# Minibinder edits against the Mediator subunit 26 TFIIS N-terminal domain

The target is the TFIIS N-terminal domain of Mediator of RNA polymerase II transcription subunit 26, from Drosophila pseudoobscura pseudoobscura.

Target sequence: QLTSHLSQALDQNYDVVNMDAVLSVICALEGTTITKEQLEATRLAKYINQLRRRTKNEHLARRAKSLLKMWREMVGIQ

Starting binder: SLSASELYEEAKRQTSPFTLLLIATMLSDNAVARDERAGNTERIREAEREIEAIALSIEAFEKTGDPAYLAEAKRLMREFAERHN

All structures and outcomes here are computed predictions, not experimental measurements.

## Thr25 to Lys

Is changing the binder's Thr25 to Lys positive, negative or null for affinity?

Result: Strongly negative, the prediction says, so the starting design remains the incumbent. Thr25, on binder helix 2, touches target Ala45 and Asn49 and hydrogen-bonds to Arg72. The lysine candidate has no reliable bound structure, possibly because a positive charge sits poorly beside that arginine.

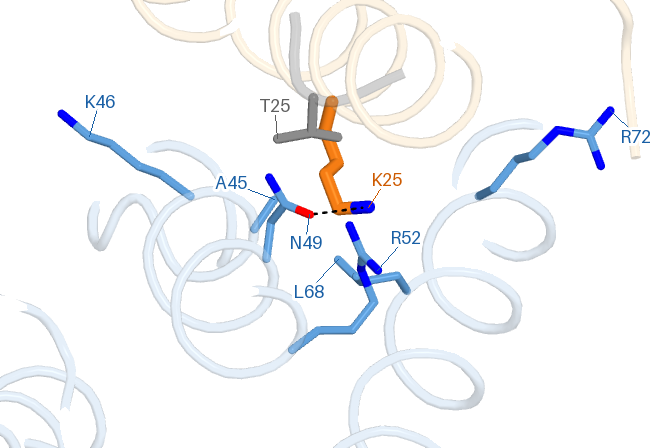
Thr25 to Lys near target Ala45, Asn49 and Arg72, with the old side chain gray, the new one orange and target residues blue. These views use one predicted model apiece and draw its polar contacts as dashes; the text goes by what most predictions agree on, which may be fewer bonds.

## Pro17 to Trp, Thr25 to Phe, Leu56 to Gln, Glu62 to Ile

Are these edits together favourable for binding?

Result: Neutral, as modelled, and the incumbent stays. Binder Trp17 reaches target Glu40, and Phe25 adds target Leu68. However, hydrogen bonds to target Arg72 and Thr42 go, along with some packing against Trp71 and Val75. The gains and losses may cancel.

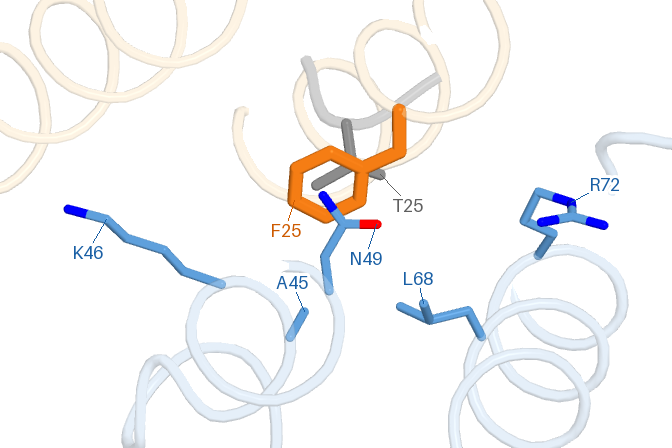
Thr25 to Phe beside target Ala45, Asn49 and Leu68.

## Glu52 to Ser

With Glu52 to Ser, does the binder hold the target any differently?

Result: Not really; predicted binding is about the same, and the edit is dropped. On binder helix 3, salt bridges to target Arg43 and Lys46 give way to a hydrogen bond with Lys46. New packing by binder Ile51 and Ile58 may compensate.

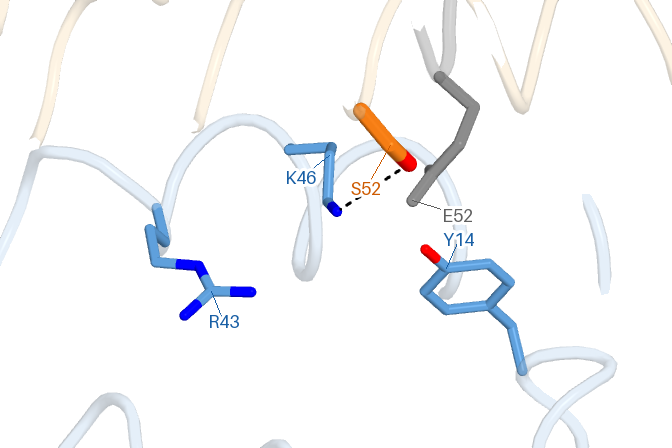
Glu52 to Ser with target Arg43 and Lys46.

## Val32 to Tyr

Does Val32 to Tyr make a weaker or stronger partner?

Result: Stronger, by prediction, and this candidate becomes the incumbent. Both side chains rest against target Arg53 from helix 2, but an aromatic ring plausibly offers the arginine a broader surface.

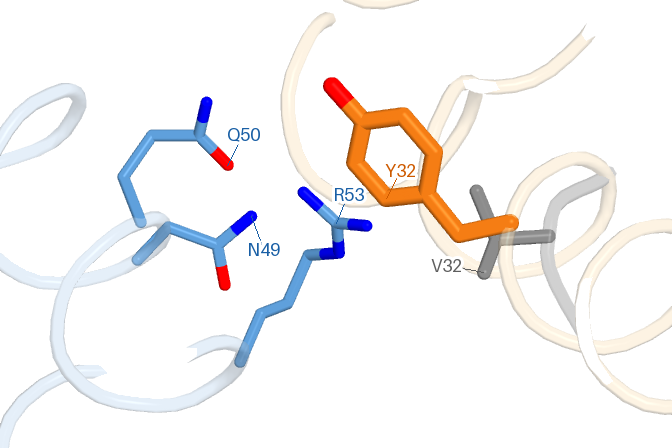
Val32 to Tyr near target Gln50 and Arg53.

## Pro17 to His, Phe18 to Tyr, Leu21 to Asn, Glu48 to Lys

How does binding shift, if at all, with these edits?

Result: Predicted binding shifts sharply downward, and the incumbent stays. Binder Phe18 had lain against target Ala45, Trp71 and Val75, Leu21 against target Arg43, Ala45 and Lys46, and Glu48 had paired with target Arg53 and Arg54. No dependable complex emerges. Added polarity and charge reversal are plausible causes, but no edit is isolated.

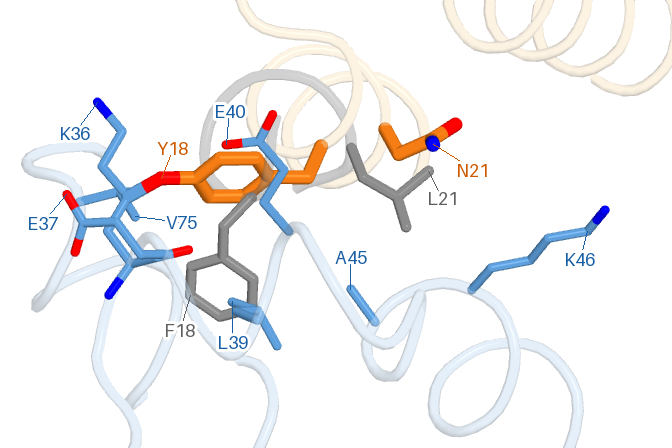
Phe18 to Tyr and Leu21 to Asn among target Leu39, Ala45, Lys46 and Val75.

## Thr19 to Met

Is Thr19 to Met bad news for binding?

Result: Yes, very bad news in the prediction, so Thr19 stays. This helix 2 residue touches target Val75. A long methionine may not fit, though without a trustworthy bound structure the contacts cannot explain the drop.

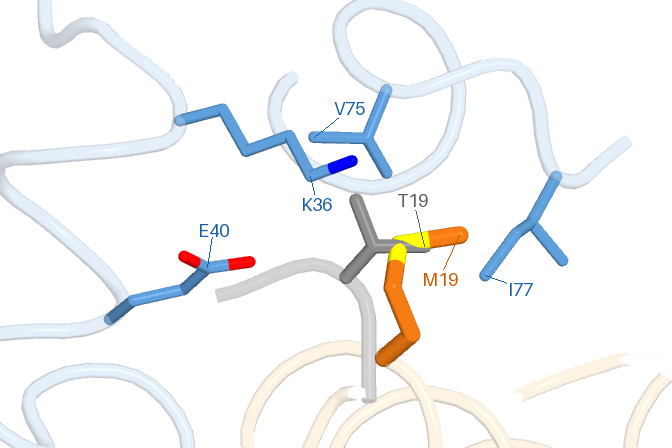
Thr19 to Met near target Lys36 and Val75.

## Phe18 to Val

How does Phe18 to Val rate for affinity?

Result: Negative, as computed, and it is not kept. The binder's ring had reached target Ala45, Trp71 and Val75, whereas valine meets target Lys36, Leu39 and Glu40. Leaving that hydrophobic patch probably contributes to the loss.

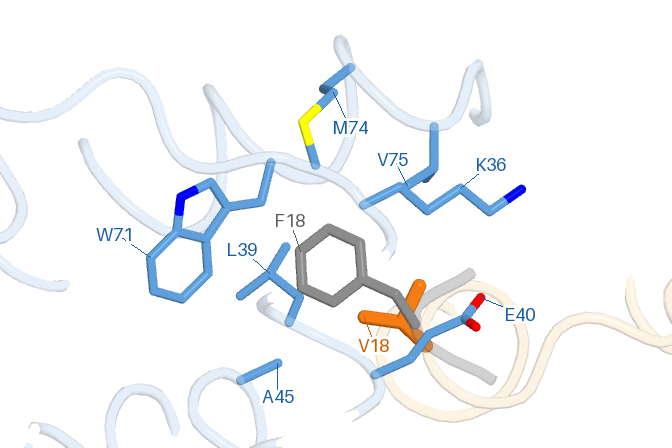
Phe18 to Val with target Leu39, Glu40, Trp71 and Val75.

## Phe18 to Thr

Could you say whether Phe18 to Thr is favourable?

Result: No, it is predicted to be unfavourable, and Phe18 stays. Threonine hydrogen-bonds to the backbone of target Leu39 and Glu40, but in this incumbent that apparently cannot replace the ring's hydrophobic contacts.

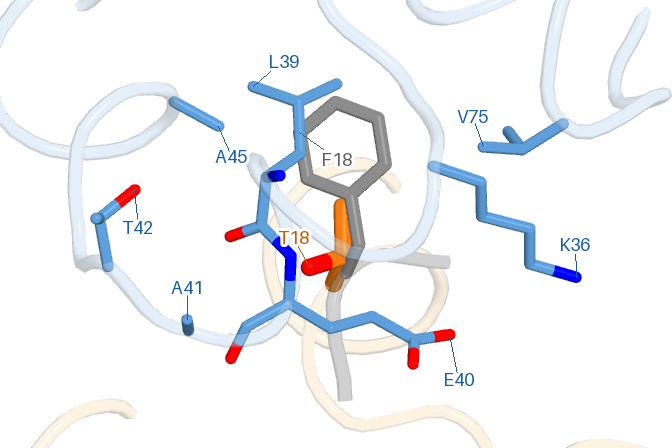
Phe18 to Thr beside target Leu39 and Glu40.

## Glu48 to Gln

Does swapping in Glu48 to Gln change the binder's hold?

Result: Yes, its modelled hold loosens, so the incumbent stays. Glu48 on helix 3 forms salt bridges with target Arg53 and Arg54, while glutamine only grazes target Gln50 and Arg53. The two side chains are similar in size, which points to the lost charge.

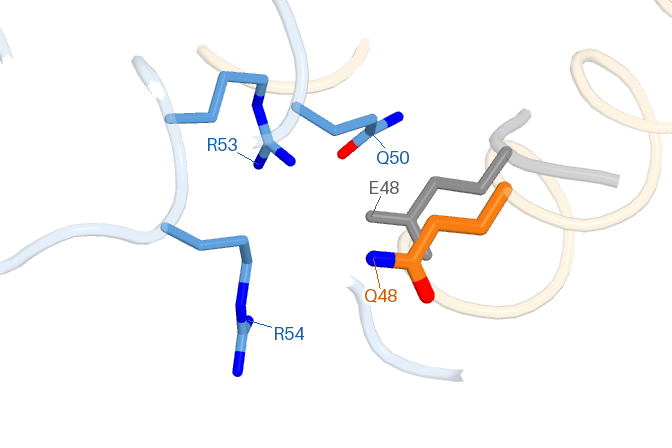
Glu48 to Gln with target Gln50, Arg53 and Arg54.

## Met26 to Gln, Ser57 to Ala, Glu59 to Tyr, Glu62 to Gln

Is this candidate a weaker or stronger partner?

Result: Weaker, the prediction suggests, and it is set aside. Binder Gln26 keeps target Arg72 but loses Ile77. Binder Tyr59 trades a salt bridge with target Arg43 for packing against Thr42, Arg43 and Lys46. Binder Gln62 bonds to the backbone of target Leu39, and Ala57 makes no lasting contact. The blame cannot be assigned to one edit.

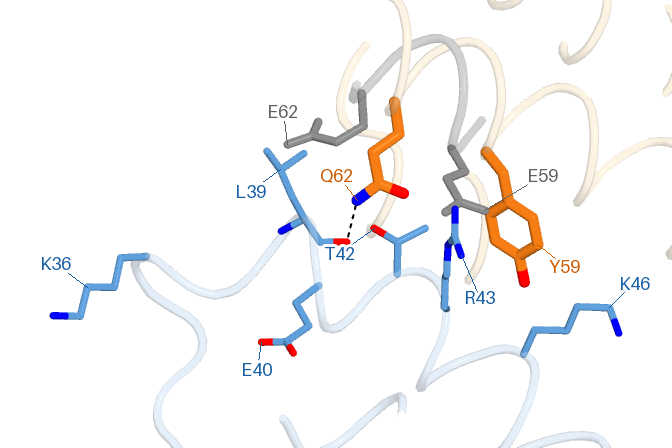
Glu62 to Gln and Glu59 to Tyr near target Leu39, Thr42, Arg43 and Lys46.

## Leu21 to Trp

Which way, if any, does Leu21 to Trp shift binding?

Result: Computed binding hardly shifts, and Leu21 stays. Tryptophan keeps target Ala45 and Lys46 and exchanges Arg43 for Thr42. This helix 2 site seems to accept bulk, although polar links to target Asn49 and Arg54 are lost elsewhere.

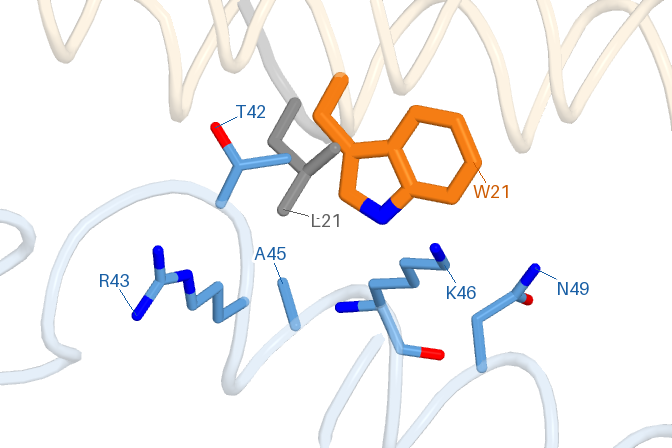
Leu21 to Trp beside target Thr42, Ala45 and Lys46.

## Leu22 to Val, Thr25 to Gln, Glu59 to Asp

Do these edits spell bad news for binding?

Result: Yes, predicted binding is far worse, and none is kept. In the incumbent, Leu22 nestles among target Ala45, Trp71, Arg72 and Val75, Thr25 touches target Asn49, and Glu59 pairs with target Arg43. The candidate cannot be placed reliably. Shorter side chains at 22 and 59, or a longer one at 25, could each contribute.

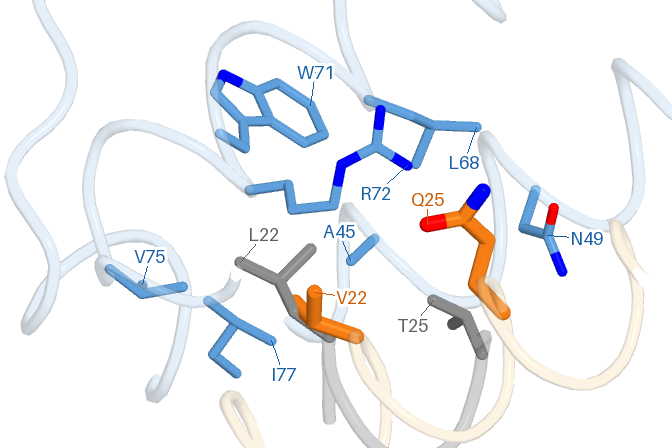
Leu22 to Val and Thr25 to Gln among target Asn49, Trp71, Arg72 and Val75.

## Ser28 to Gln

Would you rate Ser28 to Gln positive, negative or null?

Result: Positive for predicted affinity, giving a new incumbent. Serine on helix 2 scarcely reaches target Asn49. Glutamine hydrogen-bonds to it and lies against target Arg53, so the extra length probably helps, even as binder Asp29 loses its own bond to that asparagine.

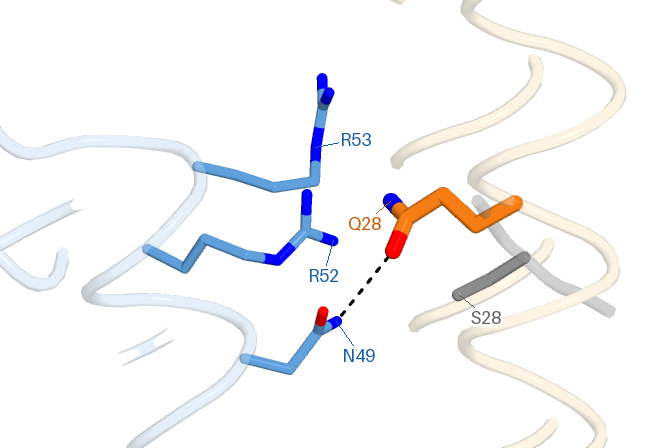
Ser28 to Gln with target Asn49 and Arg53.

## Gln28 to Tyr

Is Gln28 to Tyr a favourable change?

Result: No, unfavourable as modelled, and Gln28 stays. Tyrosine contacts target Gln50 and hydrogen-bonds to Arg53, but gives up the bond to Asn49. Binder Glu59 also loses its salt bridge with target Lys46. These losses may outweigh the gains.

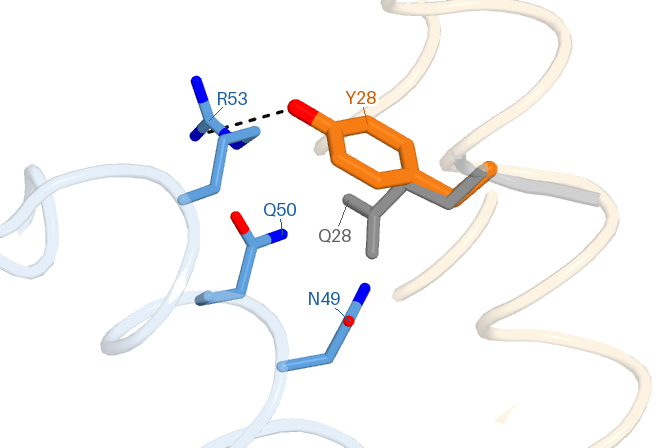
Gln28 to Tyr near target Asn49, Gln50 and Arg53, with the old binder laid onto the new pose.

## Phe18 to Thr, Thr19 to Ile, Glu59 to Tyr

With these edits, does the binder hold on any differently?

Result: Yes, it is predicted to hold on far better, and becomes the incumbent. The binder settles into a shifted position. Its Thr18 meets target Leu39 and Glu40, Ile19 lies against target Lys36 and Val75, and Tyr59 trades salt bridges for packing against target Lys46 and Gln50, hydrogen-bonding to the latter. Binder Ser16 gains a hydrogen bond to target Glu40.

Thr18 fares worse alone, and Tyr59 appears in an earlier losing combination, so the benefit probably depends on context. Ile19 may replace some of the hydrophobic contact that Phe18 supplied, but no candidate isolates it.

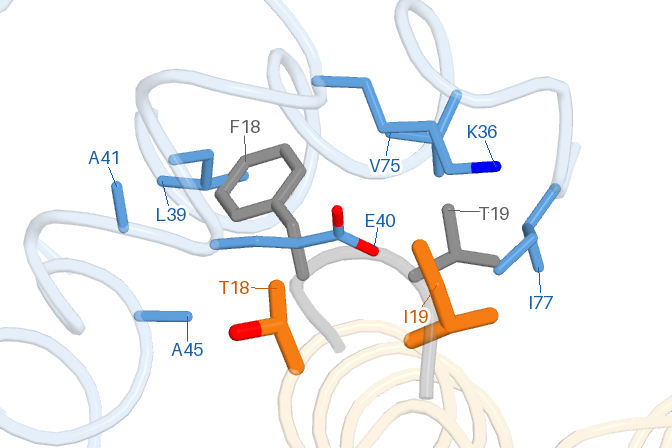
Phe18 to Thr and Thr19 to Ile among target Lys36, Leu39, Glu40 and Val75.

## Glu62 to Trp

May I ask whether Glu62 to Trp is bad news?

Result: Yes, computed binding is far worse, so Glu62 stays. Tryptophan on helix 3 touches target Arg43 and Lys46 but forfeits the salt bridge to Arg43, and binder Tyr59 loses its bond to target Gln50. In this arrangement, charge seems more useful than bulk.

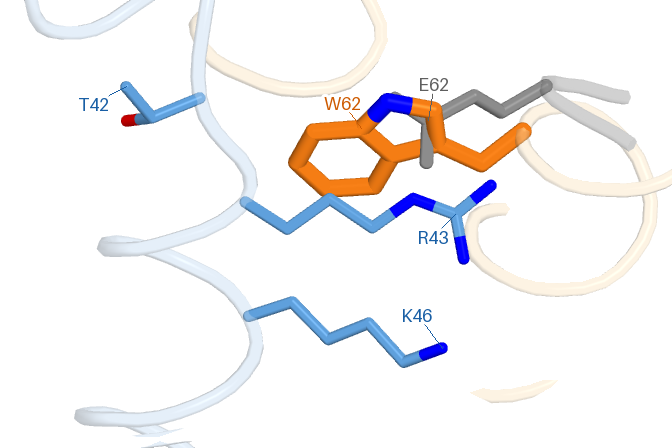
Glu62 to Trp beside target Arg43 and Lys46.

## Met26 to Gln, Tyr32 to Val, Glu52 to Asp, Lys63 to Asp

Do these edits make a weaker or stronger partner?

Result: Slightly stronger, by prediction, and all are kept. Binder Gln26 adds a hydrogen bond to target Arg72 while preserving methionine's packing. Asp52 retains the salt bridge to target Arg53, and Asp63 forms a new one with target Arg43. Binder position 32 now makes no lasting contact as either residue. The small gain belongs to the group.

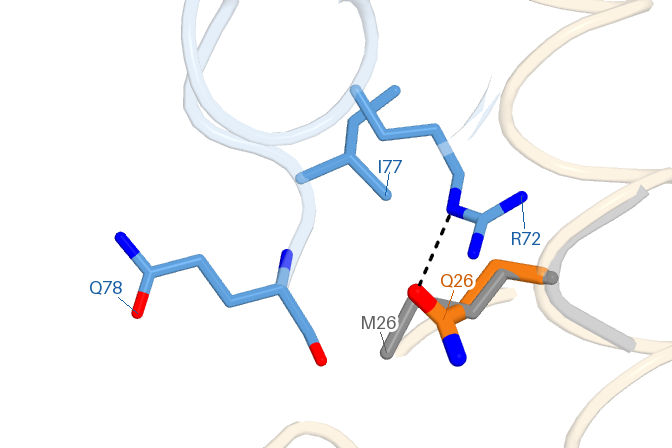
Met26 to Gln with target Arg72, Ile77 and Gln78.

## The final design

This last incumbent ranks best overall, with predicted binding far better than the start and a confidently modelled interface. It differs from the start by Thr18, Ile19, Gln26, Gln28, Asp52, Tyr59 and Asp63.

Final binder: SLSASELYEEAKRQTSPTILLLIATQLQDNAVARDERAGNTERIREAEREIDAIALSIYAFEDTGDPAYLAEAKRLMREFAERHN

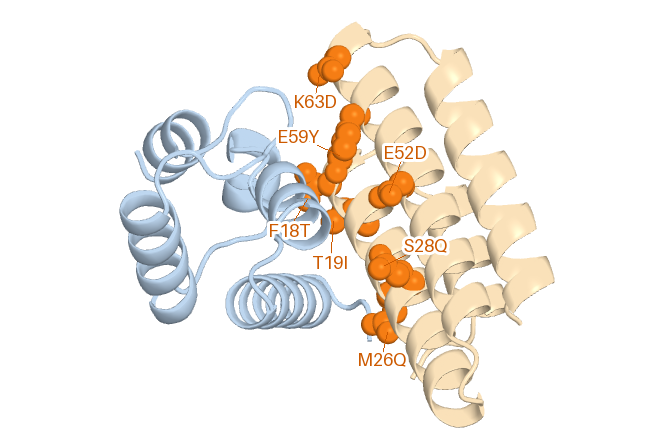
The final complex, with the target pale blue, the binder pale orange and side chains that differ from the start as orange spheres.

## What does this target want from a binder?

The predictions favour hydrophobic side chains along binder helix 2: Ile19, Leu22 and Ile23 cover the target patch of Trp71, Val75 and Ile77, with Leu21 against target Ala45. Alongside, polar Thr25 and Gln26 hydrogen-bond to target Arg72, and on helix 3 Tyr59 combines packing with bonds to target Asn49 and Gln50.

They also favour acidic residues facing the target's arginines: binder Asp29 for Arg52 and Arg72, Asp52 for Arg53, and Glu62 and Asp63 for Arg43.

In the settings tried, they disfavour Lys25, Met19, Tyr28 and Trp62 in the binder, as well as neutralising Glu48. Shrinking Phe18 alone is also disfavoured; threonine there comes out ahead only in company with Ile19 and Tyr59.